User: The target is homeodomain-only protein-like isoform X6, from Elasmobranchii.

Target sequence: MEATALEPGAMHRGTAGNCDPLATLKADQIQLLEDNFARRRQPDASSLMLISAECGLTEEATALWFKQRNAKWRQSEGFPPESTSVKD

Starting nanobody, numbered sequentially along the chain: QVQLQESGGGLVQAGGSLRLSCAASGSSLSSYVVGWYRQAPGKEREFVAGITRRGYAVYADSVKGRFTISRDNDTVYLQMNSLKPEDTAVYYCAADRYTISSDEDEPAYWGQGTQVTVSS

Computed backbone of the complex, before any changes:
């Protein structure tokens, strides 16, 4: 839909809650994200677009989720929380 | 196993329209993310449009505003309007429970492709 009628001048979508989009994930959003993570821990660009659309999240929020989830996965496997040496 | 079948490809003049369809044999597509991809000779396969299980559509920038993806339980459609010669390619549909992988991994079910040729 067009955003012309809902363009109040502020960039940010409502701030009635916290700005953390990951704090309000529903169970089905989490399941979908986890299923995709199990399939591929680093989705490519078109996959990220599709996951974001399915979850109703921005691509930025989705990418953040995968970053945080990878860190947790690495920790559970005994790796450092973040590694710059691993590419898919 | 899901077997996908595309239809609706063909030859069309620039500015014209085509509608592609993608259907699964013996299964509904309602549990699948479905996407359209295309590959022109000498180029890599590129994403065109995708539709989530809930019907949310995503488009590559090159087709946004001209193409519309839609779905019902059994069939996914790609309406292609204002076609240009650069849209000439083999168009593939793909279905996956998760994301549609473009990698060599064992990810998605793919159709055999349908040729779309846009002449000037």
């Amino acid at each position: 839909m067009e955003a012309t009628a809902l363009e109040p001048g502020a960039m940010h979508r409502g701030t009635a809650g916290n700005c953390d989009p990951l704090a309000t994930l529903k169970a089905d959003q989490i399941q979908l994200l986890e299923d995709n993570f199990a399939r591929r821990r680093q989705p490519d660009a078109s996959s990220l677009m599709l996951i974001s659309a399915e979850c109703g999240l921005t691509e930025e929020a989705t990418a953040l989720w995968f970053k945080q989830r990878n860190a947790k996965w690495r920790q559970s496997e005994g790796f450092p929380p973040e590694s710059t040496s691993v590419k898919d | 196993q899901v077997q996908l079948q595309e239809s609706g490809g063909g030859l069309v003049q620039a500015g014209g329209s085509l509608r592609l369809s993608c259907a699964a044999s013996g299964s509904s597509l309602s549990s699948y993310v479905v996407g359209w991809y295309r590959q022109a000779p000498g180029k890599e396969r590129e994403f065109v449009a995708g539709i989530t299980r809930r019907g949310y559509a995503v488009y590559a920038d090159s087709v946004k505003g001209r193409f519309t993806i839609s779905r019902d339980n059994d069939t996914v459609y790609l309406q292609m309007n204002s076609l240009k010669p650069e849209d000439t390619a083999v168009y593939y549909c793909a279905a996956d429970r998760y994301t549609i992988s473009s990698d060599e991994d064992e990810p998605a079910y793919w159709g055999q492709g349908t040729q779309v040729t846009v002449s000037s």

Expert: All structures and binding effects here are computed, not measured.

User: In round 1, is Tyr98Phe/Thr99Val/Ser102Leu in the binder bad news for binding?

Expert: No, the prediction is about neutral, so the starting design stays the reference, the best design so far. Each replacement removes a hydroxyl from CDR3. Neither version docks reliably, so there are no contacts to compare.

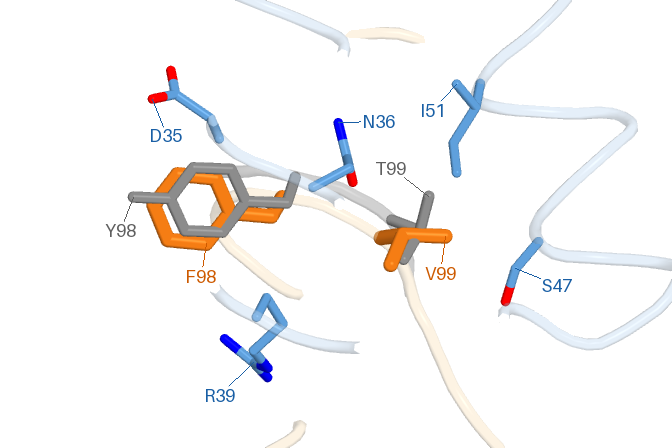
Thr99Val and Tyr98Phe near target Asp35, Asn36 and Ser47, with old side chains gray, new ones orange and target residues blue. Only one of the repeated predictions is pictured each time, with dashes for its possible hydrogen bonds; the text counts only contacts that most of the models share.

User: Is binding lost with Gly50Asp/Arg53His/Tyr98Phe/Pro107Ile in round 2?

Expert: Yes, predicted binding declines. CDR2 becomes more negative, while CDR3 loses a hydroxyl and a rigid proline. With no dependable structure, none of these can be singled out.

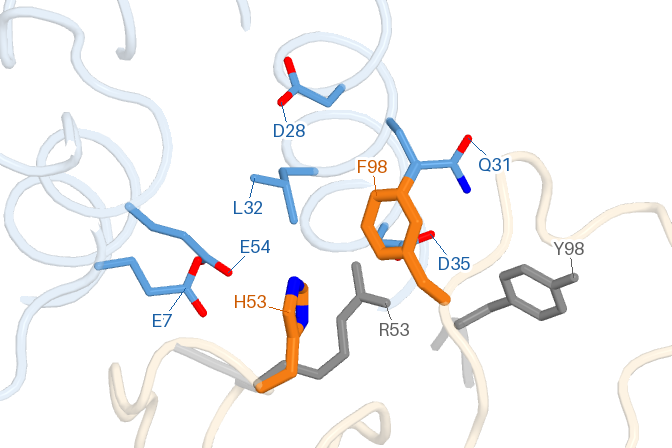
Tyr98Phe and Arg53His with target Leu32, Asp35 and Glu54, the old binder overlaid on the new pose.

User: Does Arg53His alone, in round 3, make the nanobody bind better?

Expert: No, it is predicted to bind worse. Histidine is shorter and mostly neutral, so arginine's reach or charge may matter at this CDR2 position, although the docking is uncertain.

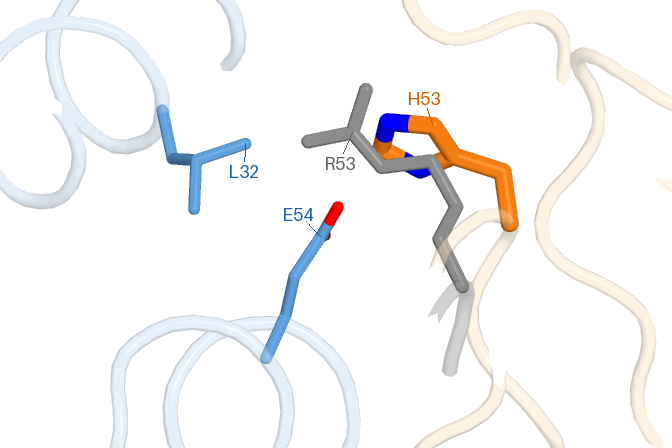
Arg53His with target Leu32 and Glu54.

User: Any binding penalty from Arg54Ile/Val58Asp/Ile100Leu/Asp103Asn in round 4?

Expert: Yes, a predicted penalty. CDR2 loses a positive charge and gains a negative one, while CDR3 loses an acid and reshapes a hydrophobic side chain. No trustworthy contacts show which matters.

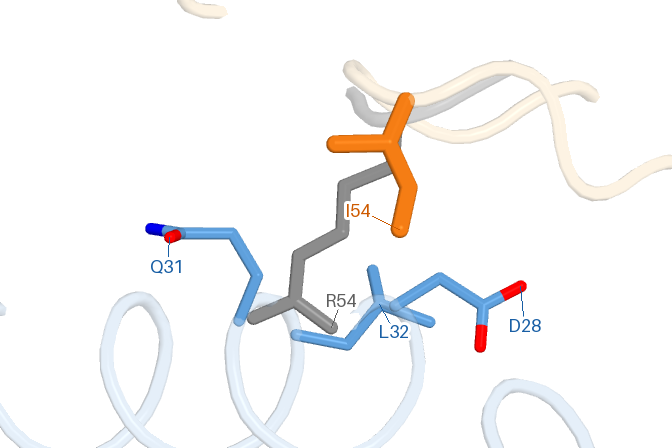
Arg54Ile with target Asp28, Gln31 and Leu32, the old binder overlaid on the new pose.

User: Does Val58Phe help or hurt in round 5?

Expert: It hurts predicted binding. An aromatic ring may be too bulky for this CDR2 site, but the placement is too uncertain to show a clash.

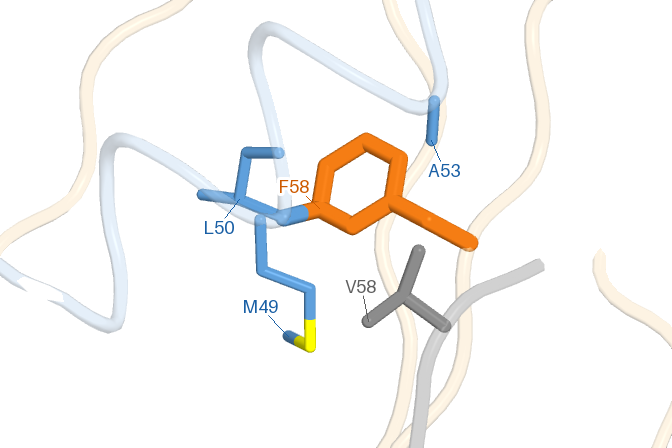
Val58Phe with target Met49, Leu50 and Ala53.

User: I'm tempted to drop round 6, Gly50Arg/Val58Ile/Ile100Met. Would I miss a better binder?

Expert: No, drop it; computed binding declines. CDR2 gains bulk and a positive charge, and CDR3 gets a more flexible hydrophobic residue. The binding mode remains unresolved, as does the cause.

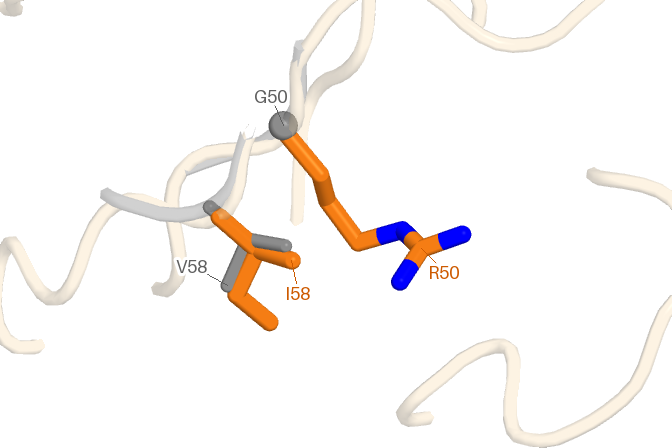
Val58Ile and Gly50Arg, the old binder overlaid on the new pose, with no target residue near enough to draw.

User: Is Arg53Asn in round 7 bad news?

Expert: Yes, predicted binding suffers. There is still no reliable pose, but asparagine and histidine both fall short here, suggesting a preference for a long, positive side chain.

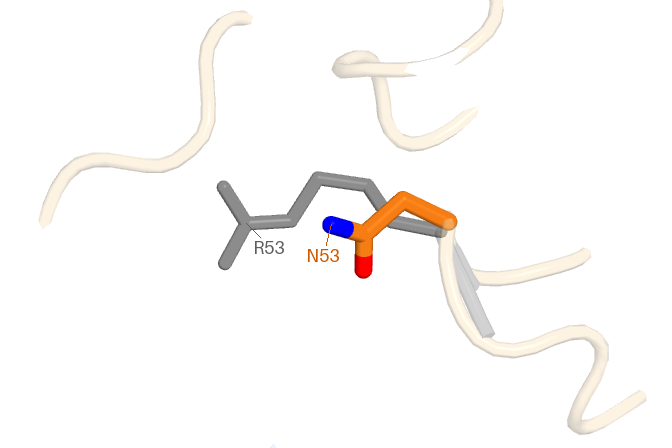
Arg53Asn, the old binder overlaid on the new pose, with no target residue near enough to draw.

User: Is binding lost with Thr52Lys/Tyr56Val/Thr99Tyr in round 8?

Expert: Yes, it is expected to weaken. Small threonines in CDR2 and CDR3 become much larger, and CDR2 loses a ring. No dependable contacts explain the result.

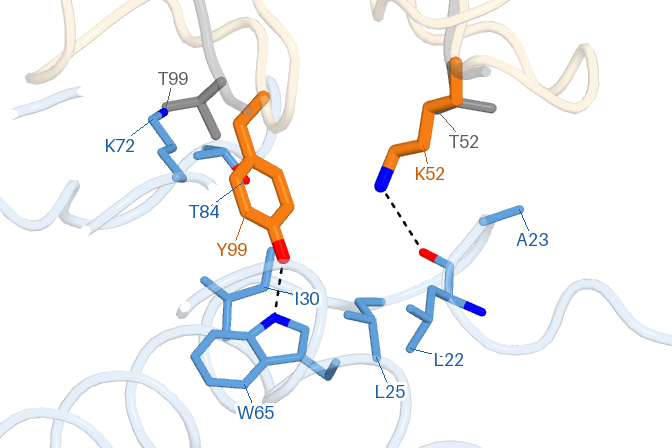
Thr99Tyr and Thr52Lys with target Leu22, Ile30 and Trp65, the old binder overlaid on the new pose.

User: Does Asp103Gln improve binding in round 9?

Expert: Yes, predicted binding goes up, and this becomes the reference. The nanobody now has a credible pose, though Gln103 in CDR3 only grazes target Asp44. Removing a negative charge near that acid might ease repulsion in this particular sequence, but so faint a contact explains little.

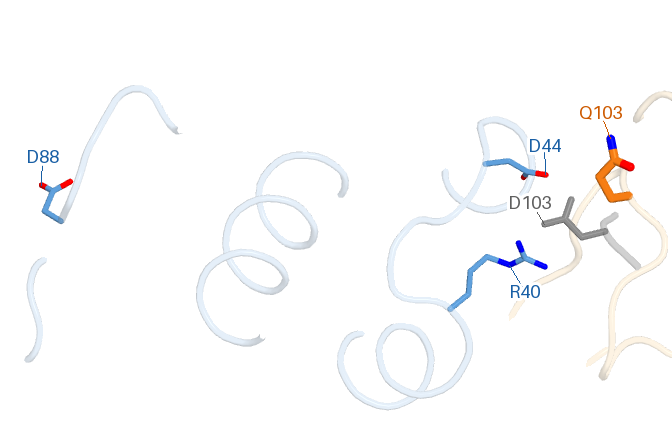
Asp103Gln with target Arg40, Asp44 and Asp88.

User: Any penalty from adding Tyr56Arg/Thr99Ala/Glu106Tyr in round 10?

Expert: None; it is a predicted bonus, and all three enter the reference. In CDR2, Tyr56 hardly reaches target Ala53, whereas Arg56 rests against it and hydrogen-bonds to its backbone. In CDR3, Glu106 has no lasting partner, while Tyr106 lies against target Arg40, a pairing that suits an aromatic ring.

Binder Ala99 gives up threonine's hydrogen bond to the backbone of target Ser47, but still sits against target Ser47 and Ile51, and its own backbone bonds to target Asn36. The gain belongs to the set as a whole.

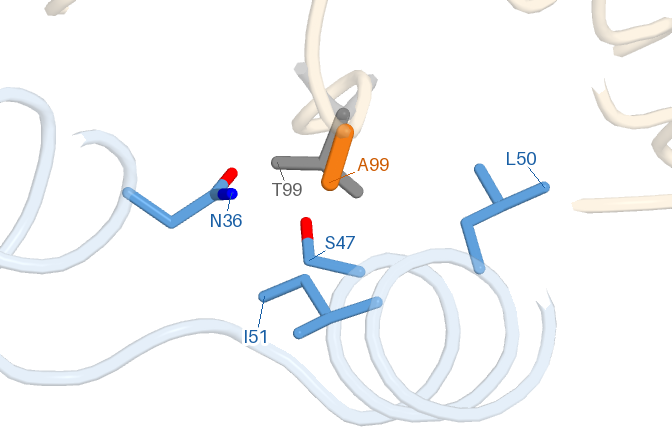
Thr99Ala with target Asn36, Ser47, Leu50 and Ile51.

User: Does Arg53Asn/Ile100Asn/Glu104Tyr/Tyr106Leu help or hurt in round 11?

Expert: It hurts in the prediction. Binder Arg53 has a salt bridge and a backbone hydrogen bond to target Glu54, and Asn53 keeps neither. Binder Ile100 bonds through its backbone to target Ser47 and leans on Leu50; Asn100 instead bonds to target Asn36 and Arg40 and touches Pro43 and Ile51.

Binder Leu106 still meets target Arg40, position 104 has no steady partner either way, and binder Tyr98 loses its hydrogen bond to target Asp35. The missing salt bridge plausibly contributes, since Arg53Asn also does worse alone.

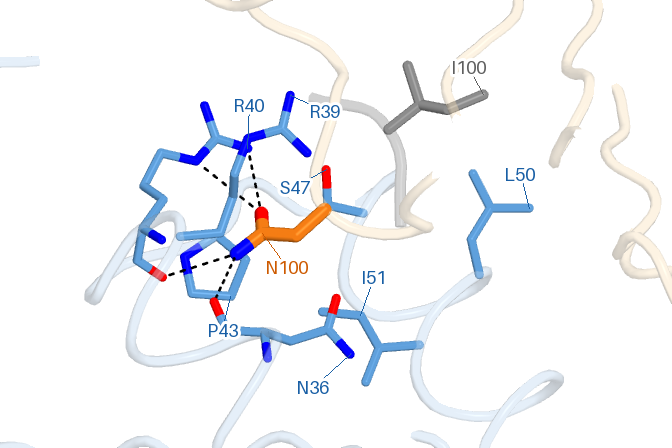
Ile100Asn with target Asn36, Arg40, Pro43 and Leu50.

User: Would skipping Tyr98Lys in round 12 mean missing a better binder?

Expert: No, predicted binding falls sharply. Binder Tyr98 hydrogen-bonds to target Asp35 and lies against Asp35 and Asn36 on a helix. With lysine, the complex loses its defined pose. In this reference, a flexible positive chain apparently cannot stand in for the ring and hydroxyl.

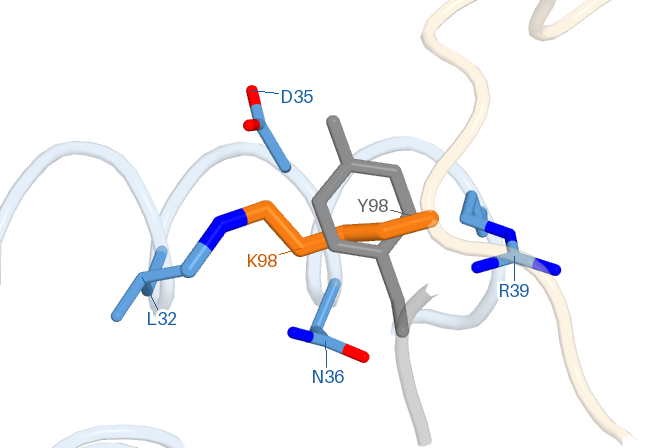
Tyr98Lys with target Leu32, Asp35, Asn36 and Arg39.

User: Is Ile100Thr in round 13 bad news?

Expert: Yes, modelled binding suffers. Isoleucine's contact with target Leu50 and its backbone bond to Ser47 give way to threonine touching target Asn36. Binder Ala99 shifts from target Ser47 to Leu50, binder Tyr98 loses its bond to target Asp35, and binder Asp105 loses its salt bridge to target Arg40. Asparagine also leaves Leu50, which suggests that a hydrophobic residue at 100 keeps CDR3 seated.

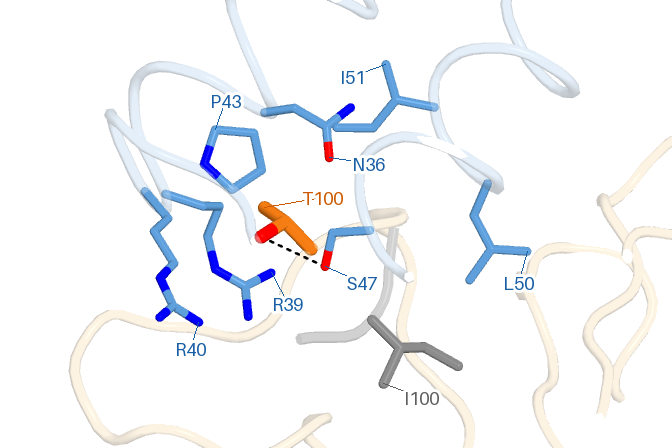
Ile100Thr with target Asn36, Ser47 and Leu50.

User: Is binding lost with Gly50Ser/Ser101Met/Tyr106Leu/Pro107Gly in round 14?

Expert: Yes, the predicted loss is large, and no reliable pose remains. The binder loses the Ser101 hydroxyl and the Tyr106 ring, at positions that both engage target Arg40. Binder Gly50 and Pro107 only brush target Leu50 and Arg39, respectively, but replacing them could alter loop shape. These effects cannot be separated.

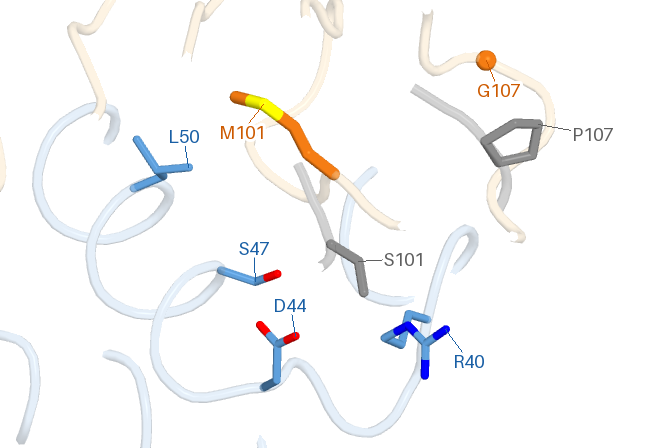
Ser101Met and Pro107Gly with target Arg40, Asp44 and Ser47, the variant overlaid on the earlier pose.

User: Does Ile51Leu/Thr52Lys/Tyr98Gln/Ser101Thr bind better in round 15?

Expert: No, it is predicted to bind far worse and cannot be placed with confidence. In the reference, binder Thr52 fits against target Ala53 and Glu54, where lysine may be too long. The hydrogen bonds from binder Tyr98 to target Asp35 and from binder Ser101 to target Arg40 are also at risk, while binder Ile51 only skims target Leu50. No single cause is isolated.

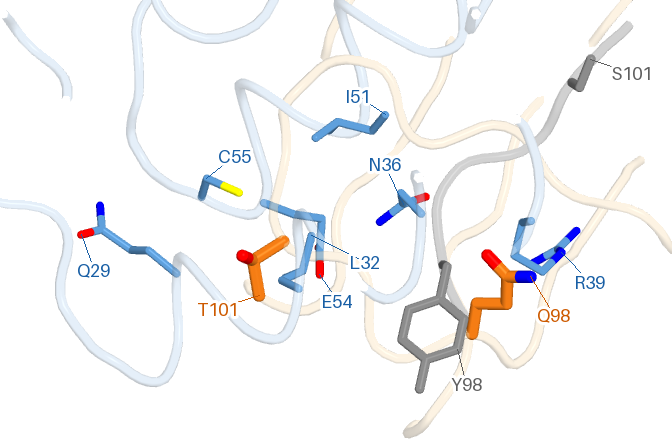
Tyr98Gln and Ser101Thr with target Leu32, Asn36 and Arg39, the variant overlaid on the earlier pose.

User: Any penalty from Tyr98Lys/Ala99Thr/Ser102Ala/Pro107Val in round 16?

Expert: None; predicted binding improves, and this becomes the reference. Binder Lys98 lies against target Arg39, leaving tyrosine's partners Asp35 and Asn36. Binder Thr99 recovers its bond to the backbone of target Ser47, and Ala102 makes a backbone hydrogen bond to target Asp44, which serine only grazes. Val107, like proline, scarcely meets target Arg39.

Elsewhere, binder Tyr37 settles against target Ser46, and binder Ile100 and Tyr106 gain backbone bonds to the target's Ser47 backbone and Arg39, respectively. Binder Val33 loses contact with target Glu54, and the Asp105 salt bridge goes. Since Tyr98Lys alone does far worse, its companions probably let CDR3 sit in a way that accommodates lysine.

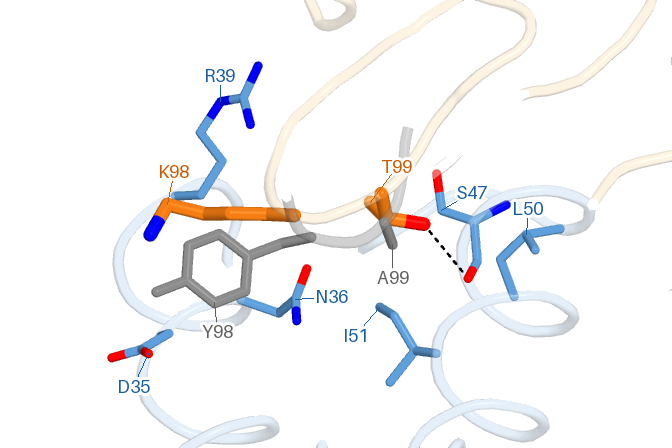
Ala99Thr and Tyr98Lys with target Asp35, Arg39, Ser47 and Ile51.

User: Does Ser101Asn help or hurt in round 17?

Expert: It hurts predicted binding badly. Binder Ser101 hydrogen-bonds to target Arg40 and Asp44, while Asn101 holds no steady contact. Binder Thr99 also parts from target Ser47, and binder Tyr37 from target Ser46. Asparagine is polar too, so the fit against this target loop probably depends on serine's small size and geometry.

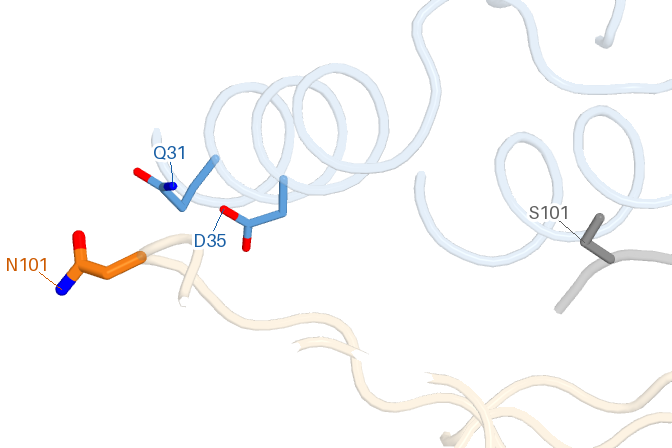
Ser101Asn with target Gln31 and Asp35, the old binder overlaid on the new pose.

User: I'm tempted to drop Gln103Asp, round 18. Would I miss a better binder?

Expert: Yes, keep it; it is predicted to bind better and becomes the reference. By now binder Gln103 hydrogen-bonds to target Arg40, and aspartate turns that into a salt bridge. Binder Tyr106 adds contact with target Arg39, and binder Lys98 with target Asp35, although Lys98 also nears the like charge of Arg39. The backbone-to-backbone bond between binder Ile100 and target Ser47 is lost.

This undoes round 9. A plausible reading is that aspartate pays off only once the surrounding loop presents it to target Arg40.

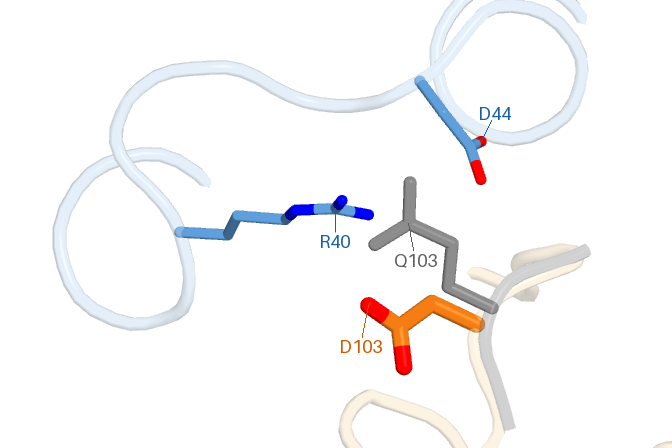
Gln103Asp with target Arg40 and Asp44.

User: Is Ile51Glu/Thr99Ile/Ser101Val/Tyr106Glu in round 19 bad news?

Expert: Yes, computed binding suffers severely, and no convincing pose survives. Binder Ile99 and Val101 lack hydroxyls at positions that bond to target Ser47, Arg40 and Asp44. Glu106 removes the ring lying against target Arg39 and Arg40, and Glu51 puts a charge at a hydrophobic binder position just touching target Leu50. Any of these could contribute.

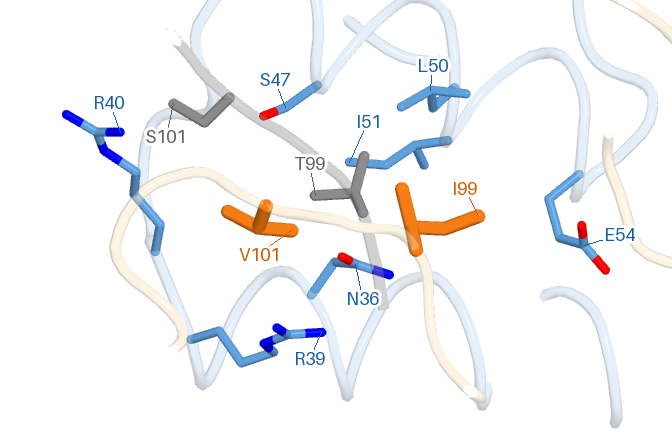
Thr99Ile and Ser101Val with target Arg40, Ser47 and Ile51.

User: Which design comes out best overall?

Expert: The reference from round 18: QVQLQESGGGLVQAGGSLRLSCAASGSSLSSYVVGWYRQAPGKEREFVAGITRRGRAVYADSVKGRFTISRDNDTVYLQMNSLKPEDTAVYYCAADRKTISADEDYVAYWGQGTQVTVSS

It carries Tyr56Arg/Tyr98Lys/Ser102Ala/Glu106Tyr/Pro107Val, with Thr99 and Asp103 back as they began. It is predicted to bind far better than the start, with a confidently modelled interface.

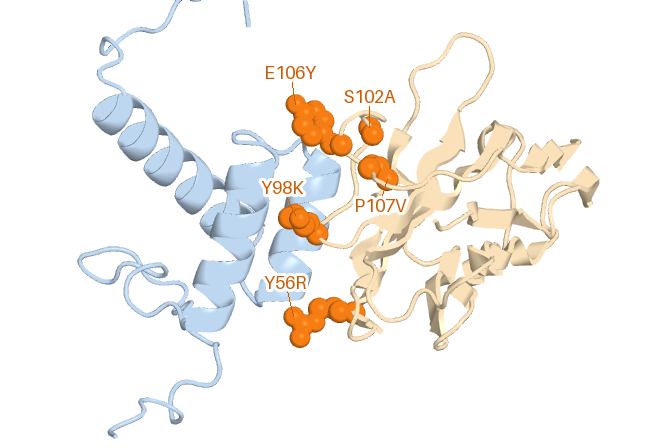
The whole final complex, with the target pale blue, the binder pale orange and side chains that differ from the start as orange spheres.

User: What does this target want from a binder?

Expert: The predictions favor hydrophobic cover for the target helix around Met49 and Leu50, supplied by binder Val33, Phe47, Val58 and Ile100. Beside that patch, hydroxyl-bearing Tyr37 and Thr99 bond to target Ser46 and the Ser47 backbone. Further along the helix, the favored CDR2 has a compact Thr52, a positive Arg53 paired with target Glu54, and Arg56 reaching the backbone of target Ala53.

Around target Arg39, Arg40 and Asp44, the predictions favor precise polar contacts from CDR3. Small Ser101 links Arg40 and Asp44, the Ala102 backbone bonds to Asp44, acidic Asp96 and Asp103 pair with Arg39 and Arg40 respectively, and aromatic Tyr106 lies against those arginines.

In the binder, they disfavor histidine or asparagine at 53, phenylalanine at 58, a polar residue at 100 and enlarging Ser101. Lys98 and Asp103 are favored only in the company of other replacements, so they are best carried over with the surrounding design.